Designing a minibinder against RecX

The target is the bacterial regulatory protein RecX.

Target sequence: MEMVMARKNVGKSGETGERSVDHDMMLQSRSENNDQEKFAEYVKAHGAESQFLTLEDERHLLRAAVARFDISFDEARWLASGILLESGVALESDLDSKIEGVLQRFAKTGKKVTKAEFEDAVAIYRIWAKKGIGNLQVREKLKRIIENNPWKVGRSRYLRSRRWFRKIDSD

Starting binder sequence: NKKKISKEELDELLEEVKEILSKRFSKEEVDDLDRRIQRMYKERGGDISFNEVFDQIHEFILNRSQ

Folding the sequences together gives this model.
């Protein structure tokens, strides 16, 4: 059966088709759009109260949303991220990805992240998080990100060692 | 509905970011970023979210060597 792709992109009527894929896709698409609208309202009502949403908060929101709507966890994550970001919410998941890119750029230039670069990344993250996360918490986060990458850290000029980095644990 | 950054919030954000970026980028580069974001803000009539501004800053950092 010839696929009427242009008509289906404009029309909404169901059609009998080869292998029933087109019919199933149309029904599934219509159902997913309705569930997506309800999911969007849920996310706005329960997730947009903060200016900064932690990974734990996001995970709890997503679990609750998946329990209420017929939507996969991965699909829920993609949709919720777009909705929350558009609503002006800073997401820890988004910021972690962004700051990792910044650190990678710093490390590429010198093959290592200097103390000055680390401090700049901390400041940038806190601005992006709208100061919704504390300085110590950001430092610990960035330390973990660096440790999970093949980057080195520079020696402190004052300490002449990497102790400045190793000491980031409970500050 | 998209939450828009106010002009005051934008100016404050850019001042903070420029202070940090000036340590690693030339004044010309940082001023150009500022002008591009301000132009975008004006052209869209203020219909710009915080995250759109953050994305511009992020792209600037990733695409500039220094």
């Amino acid at each position: 059966m010839e696929m009427v792709m242009a008509r289906k992109n404009v029309g909404k009527s169901g059609e009998t088709g080869e292998r029933s894929v087109d019919h199933d896709m149309m029904l599934q698409s219509r159902s997913e759009n309705n569930d997506q609208e309800k999911f969007a309202e849920y996310v706005k009502a329960h997730g947009a109260e903060s200016q900064f949403l932690t990974l734990e908060d996001e995970r709890h929101l997503l679990r609750a949303a998946v329990a209420r709507f017929d939507i996969s966890f991965d699909e829920a994550r993609w949709l919720a991220s777009g909705i929350l970001l558009e609503s002006g919410v800073a997401l820890e998941s988004d910021l972690d990805s962004k700051i990792e890119g910044v650190l990678q750029r710093f490390a590429k230039t010198g093959k290592k992240v200097t103390k000055a670069e680390f401090e700049d990344a901390v400041a940038i993250y806190r601005i992006w998080a709208k100061k919704g996360i504390g300085n110590l918490q950001v430092r610990e986060k960035l330390k973990r990100i660096i440790e999970n990458n093949p980057w080195k850290v520079g020696r402190s000029r004052y300490l002449r060692s990497r102790r400045w980095f190793r000491k980031i644990d409970s500050d | 509905n998209k939450k828009k950054i106010s002009k005051e919030e934008l100016d404050e954000l850019l001042e903070e970011v420029k202070e940090i970026l000036s340590k690693r980028f030339s004044k010309e580069e940082v001023d150009d970023l500022d002008r591009r974001i301000q132009r975008m803000y004006k052209e869209r009539g203020g219909d710009i979210s915080f995250n759109e501004v953050f994305d511009q800053i992020h792209e600037f950092i990733l695409n500039r060597s220094q």

All structures and changes in binding here come from prediction, not measurement.

Q: In the binder's third helix, H58 rests against the target's K98 and W128 and hydrogen bonds to the K98 backbone. What does H58F do?

A: The candidate is far less likely to bind, by the model, so the starting design remains the parent sequence. F58 keeps the packing and reaches the target's V102, but its ring cannot hydrogen bond. That lost bond probably matters more than the added hydrophobic contact.

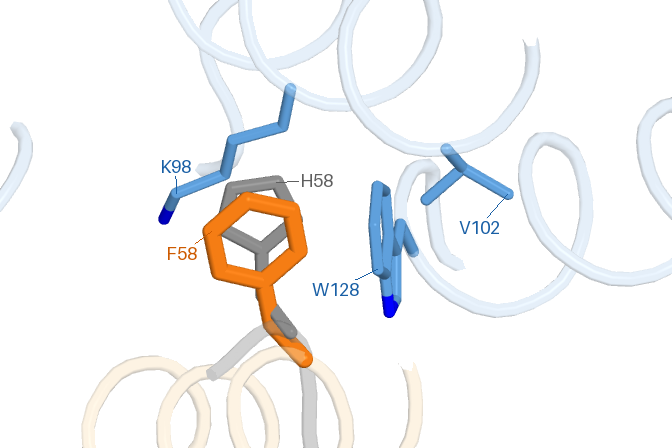
H58F beside the target's K98, V102 and W128, with the old side chain gray, the new one orange and target residues blue. The close-ups each come from a single predicted structure, whose polar contacts are dashed; a bond that most other predictions lack is treated as absent in the text.

Q: The binder's N1 grazes the target's K44 and S87, while E16, in the first helix, touches I127 and forms a salt bridge with K131. How does N1Q+E16L fare?

A: It is expected to be a weaker binder and is dropped. Q1 behaves like N1, but L16 loses the salt bridge and hardly reaches I127. The missing charge pair is the likelier cause, though neither mutation is tested alone.

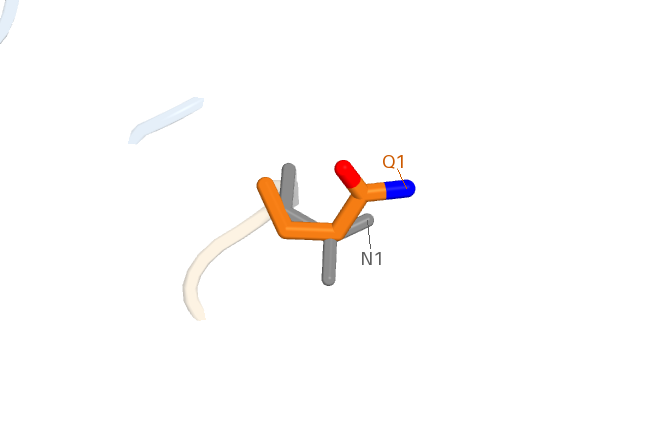
N1Q, with no target residue near enough to draw.

Q: The binder's I20, in the first helix, sits against the target's D120, A123 and I124. What if it changes along with the loosely placed N1, in N1W+I20Y?

A: By the model, binding becomes far less likely, and the parent sequence stands. The candidate cannot be placed reliably, so its contacts are unknown. Tyrosine may be too bulky for the isoleucine site, but W1 could also be responsible.

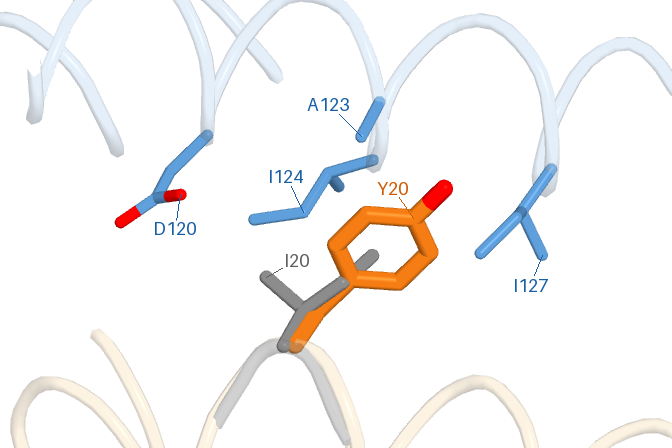
I20Y superposed on the earlier pose, near the target's D120, A123, I124 and I127.

Q: Near one end of the binder, K3 brushes the target's Q51, E86 and S87; near the other, S65 brushes R105. What comes of K3F+S65P?

A: This candidate is expected to be a stronger binder and becomes the parent sequence. F3 lies against the target's A48, S50, Q51, G88 and V89, and its backbone hydrogen bonds to that of S87. P65 still hardly meets R105. A ring settling onto these loops seems the best explanation, although proline may contribute.

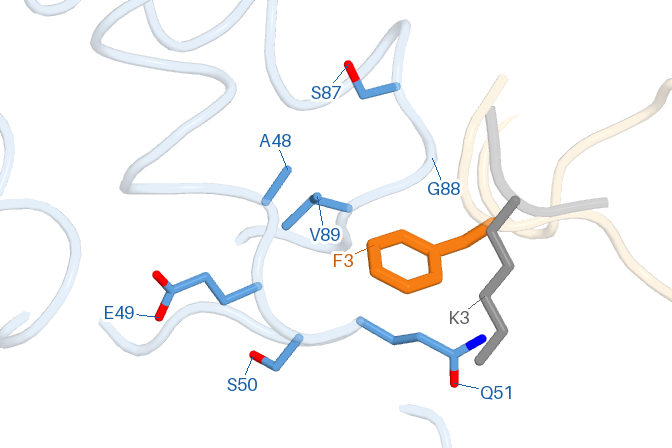
K3F with the two designs superposed, among the target's A48, S50, Q51, S87, G88 and V89.

Q: In the binder's first helix, I20 contacts the target's D120, A123 and I124, while R24 leans on F106 and E117 and pairs with the charge of E117. What about I20R+R24K?

A: The model makes it far less likely to bind, and it is discarded. No dependable pose emerges. Arginine may sit poorly by the nonpolar A123 and I124, or lysine may replace R24 badly; the effects cannot be separated.

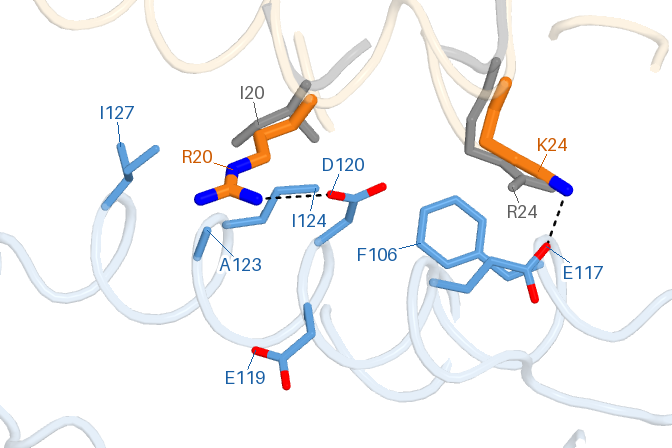
I20R+R24K near the target's F106, E117, D120, A123 and I124.

Q: The binder's F3 covers the target loops around Q51 and G88, and K23, in the first helix, makes a salt bridge with D120. Where does F3M+K23A lead?

A: A far weaker binder is expected, so both mutations are left behind. M3 contacts only the target's S87, without the backbone hydrogen bond, and A23 scarcely reaches D120. Losing either the ring's broad contact or the charge pair could account for the drop.

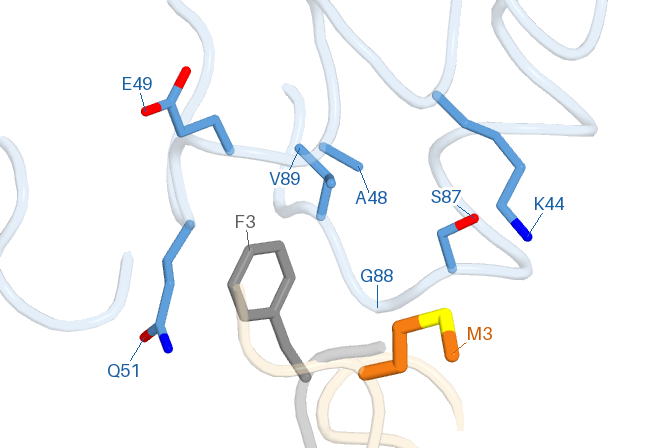
F3M near the target's A48, Q51, S87, G88 and V89.

Q: In the third helix, the binder's I61 presses on the target's V102, and its backbone hydrogen bonds to R105. What is the effect of I61V?

A: The candidate is less likely to bind, by the model, and is not kept. V61 has the same partners, so the contacts do not explain this. With one carbon fewer, valine may fill the space less snugly.

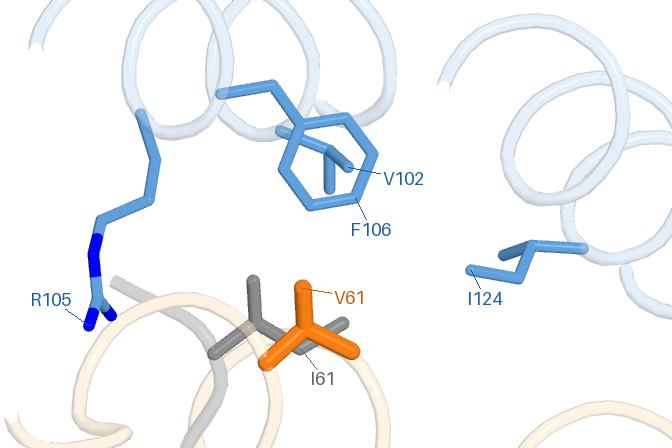
I61V beside the target's V102, R105, F106 and I124.

Q: The binder's R24 lies along the target's F106 and E117, with a salt bridge to E117. How does R24Y compare?

A: It is expected to be a stronger binder, and R24Y joins the parent sequence. Y24 gives up the salt bridge but still contacts F106 and E117, and it both touches and hydrogen bonds to D120. The binder's K23 also settles against D120. Tyrosine probably suits this mixed surface by offering a ring to the aromatic part and a hydroxyl to the acidic part.

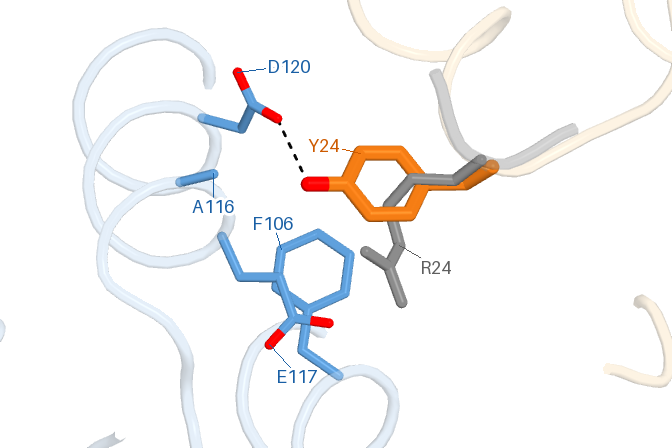
R24Y beside the target's F106, A116, E117 and D120.

Q: The binder's D55, in the third helix, forms a salt bridge with the target's K98 but lies near the like-charged D94. P65 skims R105. What follows from D55E+P65L?

A: The model finds it about as likely to bind as the parent sequence, which stays. E55 keeps the salt bridge without the close approach to D94, and L65 contacts the target's R105 and F106. The binder's I61, however, loses its backbone hydrogen bond to R105, so gains and losses may cancel.

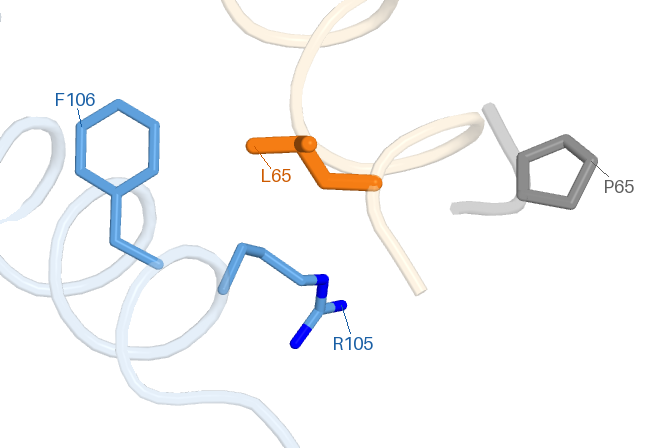
P65L with the two designs superposed, near the target's R105 and F106.

Q: L13, in the binder's first helix, touches the target's I127, while F54, in the third, touches I127 and W128. What happens with L13M+F54L?

A: Expected binding is about the same, and the pair is not adopted. M13 only grazes I127, L54 contacts the target's K98 and W128, and the binder's F50 now meets W128 too. The packing appears to rearrange without net benefit.

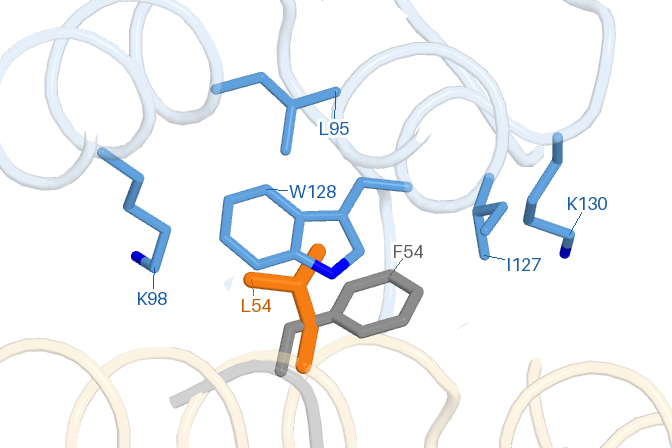
F54L near the target's L95, K98, I127, W128 and K130.

Q: Again the binder's F54 starts against the target's I127 and W128. What does adding a hydroxyl, in F54Y, do?

A: By the model, the likelihood of binding hardly moves, so F54 stays. Y54 still rests on W128 and hydrogen bonds to its backbone, but leaves I127. The new bond may merely repay the lost packing.

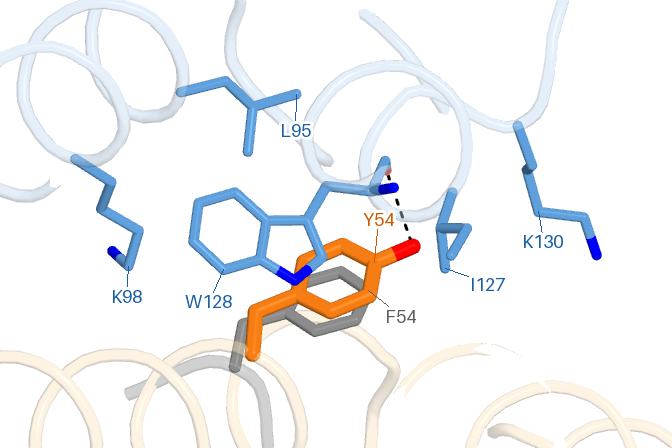
F54Y near the target's K98, I127, W128 and K130.

Q: In the loop after the binder's first helix, F25 lies against the target's R105. How does F25L turn out?

A: A weaker binder is expected, and F25 is retained. L25 makes no consistent contact with the target. An aromatic face can interact favorably with arginine's flat, charged group, and leucine probably lacks both that chemistry and the reach.

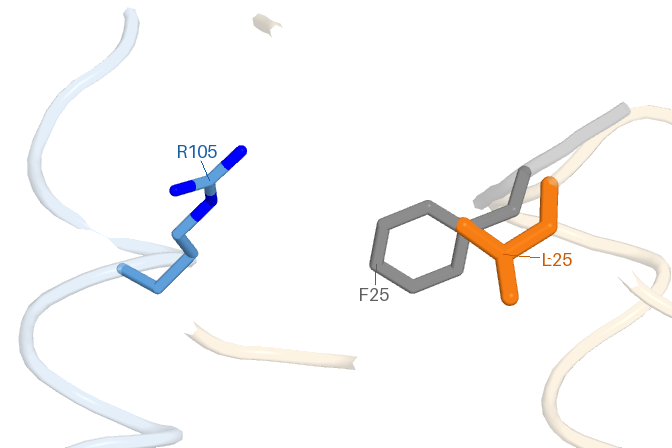
F25L beside the target's R105.

Q: The binder's K23 forms a salt bridge with the target's D120, and Y24 hydrogen bonds to D120 while contacting F106 and E117. What becomes of K23R+Y24V?

A: The model rates it far less likely to bind, and it is set aside. It has no trustworthy pose. Arginine preserves the charge at 23, so suspicion falls on valine, which is short, cannot hydrogen bond through its side chain and favors helices poorly. The pairing leaves this unproven.

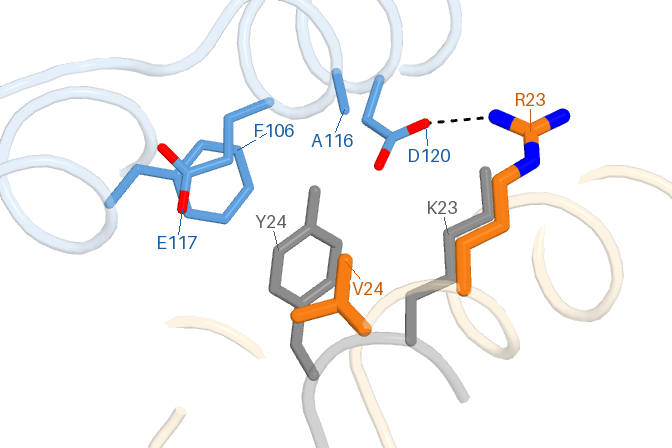
K23R+Y24V near the target's F106, A116, E117 and D120.

Q: What does F54L do by itself, replacing the binder ring that touches the target's I127 and W128?

A: It is expected to bind about as well as the parent sequence, which is unchanged. L54 keeps W128 contact, and the binder's F50 and I61 also reach W128, while F3 slips off the target's Q51, G88 and V89. Position 54 apparently does not need a ring.

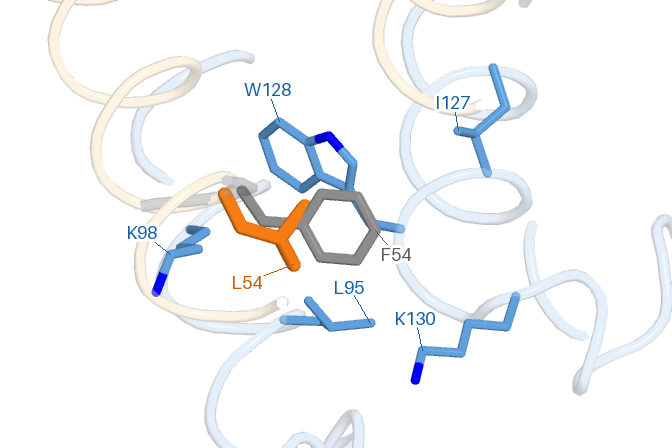
F54L among the target's L95, K98, I127, W128 and K130.

Q: The binder's I20 contacts the target's D120, A123 and I124, and L62, in the third helix, lies over G101. What is the result of I20R+L62K?

A: It is expected to be a far weaker binder and is not carried forward. R20 gains a salt bridge with D120 but loses I124, and K62 has no stable partner. The binder's V17 leaves the target's I127, though N1 gains S87 and I61 gains R105. The new charge pair seems unable to replace the lost hydrophobic packing, with the blame undivided between the mutations.

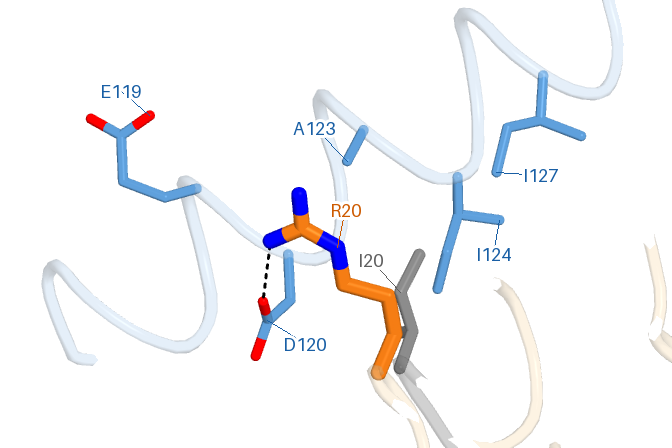
I20R near the target's D120, A123, I124 and I127.

Q: The binder's L13 touches the target's I127, and F54 touches I127 and W128. What if both turn polar, in L13E+F54N?

A: The candidate is more likely to bind, by the model, and becomes the parent sequence. E13 still contacts I127. N54 rests on W128 and hydrogen bonds to its backbone, and the binder's I57 now reaches W128. Y54 also bonded to that backbone without a gain, so the bond alone seems insufficient. A small side chain that bonds while leaving room for I57 may be the advantage, or E13 may contribute.

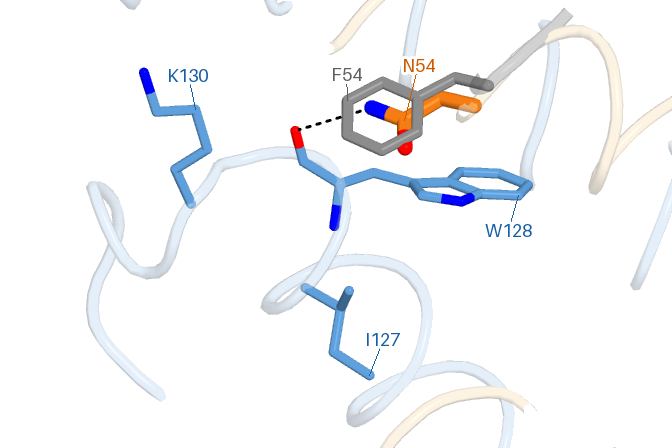
F54N beside the target's I127, W128 and K130.

Q: Near the binder's N-terminus, K2 touches the target's S87, while E13 touches I127. How does K2R+E13Q do?

A: No real change in binding is expected, and neither mutation is kept. Both contacts persist, and R2 adds a hydrogen bond to the target's E86 backbone, but the binder's V17 loses I127. A negative charge at 13 looks dispensable, unless R2 masks its loss.

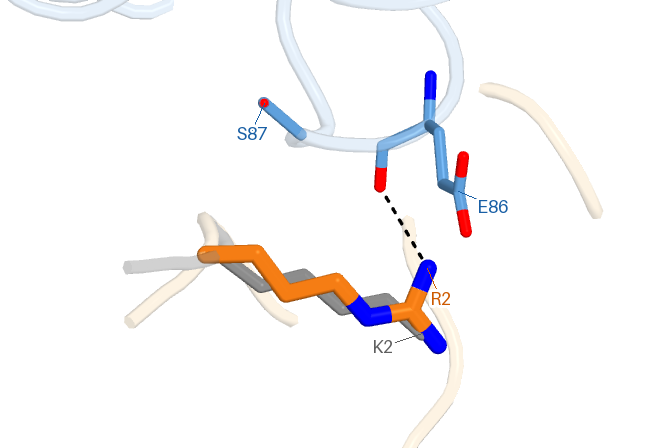
K2R near the target's E86 and S87.

Q: The binder's last residue, Q66, only skims the target's R105. What does Q66M bring?

A: The model finds binding about equally likely, so Q66 remains. M66 contacts the target's R105, F106 and T109, and the binder's L62 gains a backbone hydrogen bond to R105, but F25 loses its contact there. The tail may simply trade one hold on R105 for another.

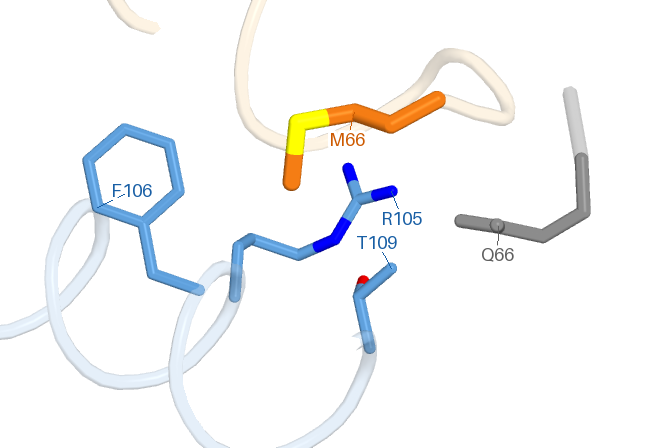
Q66M with the two designs superposed, near the target's R105, F106 and T109.

Q: The binder's F3 lies on the target's A48, S50, Q51, G88 and V89, with a backbone hydrogen bond to S87. What about F3Y?

A: Expected binding is essentially unchanged, and F3 stays. Y3 keeps most of these contacts and hydrogen bonds to the A48 backbone, while the binder's K2 gains bonds to the backbones of A48 and S87. Such bonds may add little where water could serve equally well.

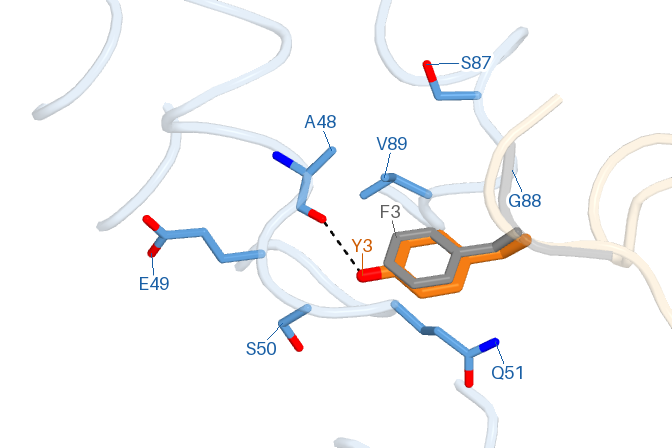
F3Y among the target's A48, S50, Q51, S87, G88 and V89.

The best design carries K3F+L13E+R24Y+F54N+S65P. By the model, it is far more likely to bind than the starting design, and its interface is predicted with confidence.

Final binder sequence: NKFKISKEELDEELEEVKEILSKYFSKEEVDDLDRRIQRMYKERGGDISFNEVNDQIHEFILNRPQ

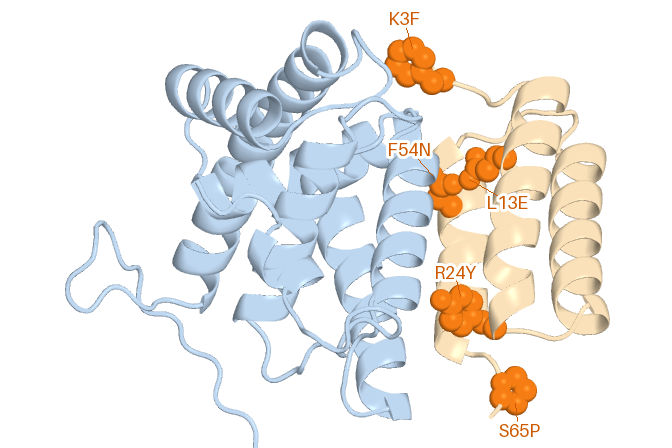
The final complex, with the target pale blue, the binder pale orange and the side chains that differ from the start as orange spheres.

Along the binder's first helix, the predictions favor a compact hydrophobic residue at 20 for the target's A123 and I124, tyrosine at 24 for F106 and D120, and an aromatic residue just beyond, at 25, for R105. They also favor keeping an acid at 16 for the target's K131 and a base at 23 for D120, though that evidence comes from paired mutations.

Along the third helix, they favor histidine at 58 for the target's K98 backbone, isoleucine at 61 for V102 and leucine at 62 over G101. Either acid at 55 pairs with K98. Position 54 is tolerant, with asparagine against W128 doing best in the company of E13. At position 3, phenylalanine or tyrosine suits the target loops around Q51 and G88.

The predictions argue against shrinking the binder's I61 or F25 and against removing the hydrogen bond of H58. Less directly, they disfavor bulky or charged residues at 20 and a short side chain at 24. Extra contacts from the C-terminal tail bring no predicted gain when they come at the cost of existing ones.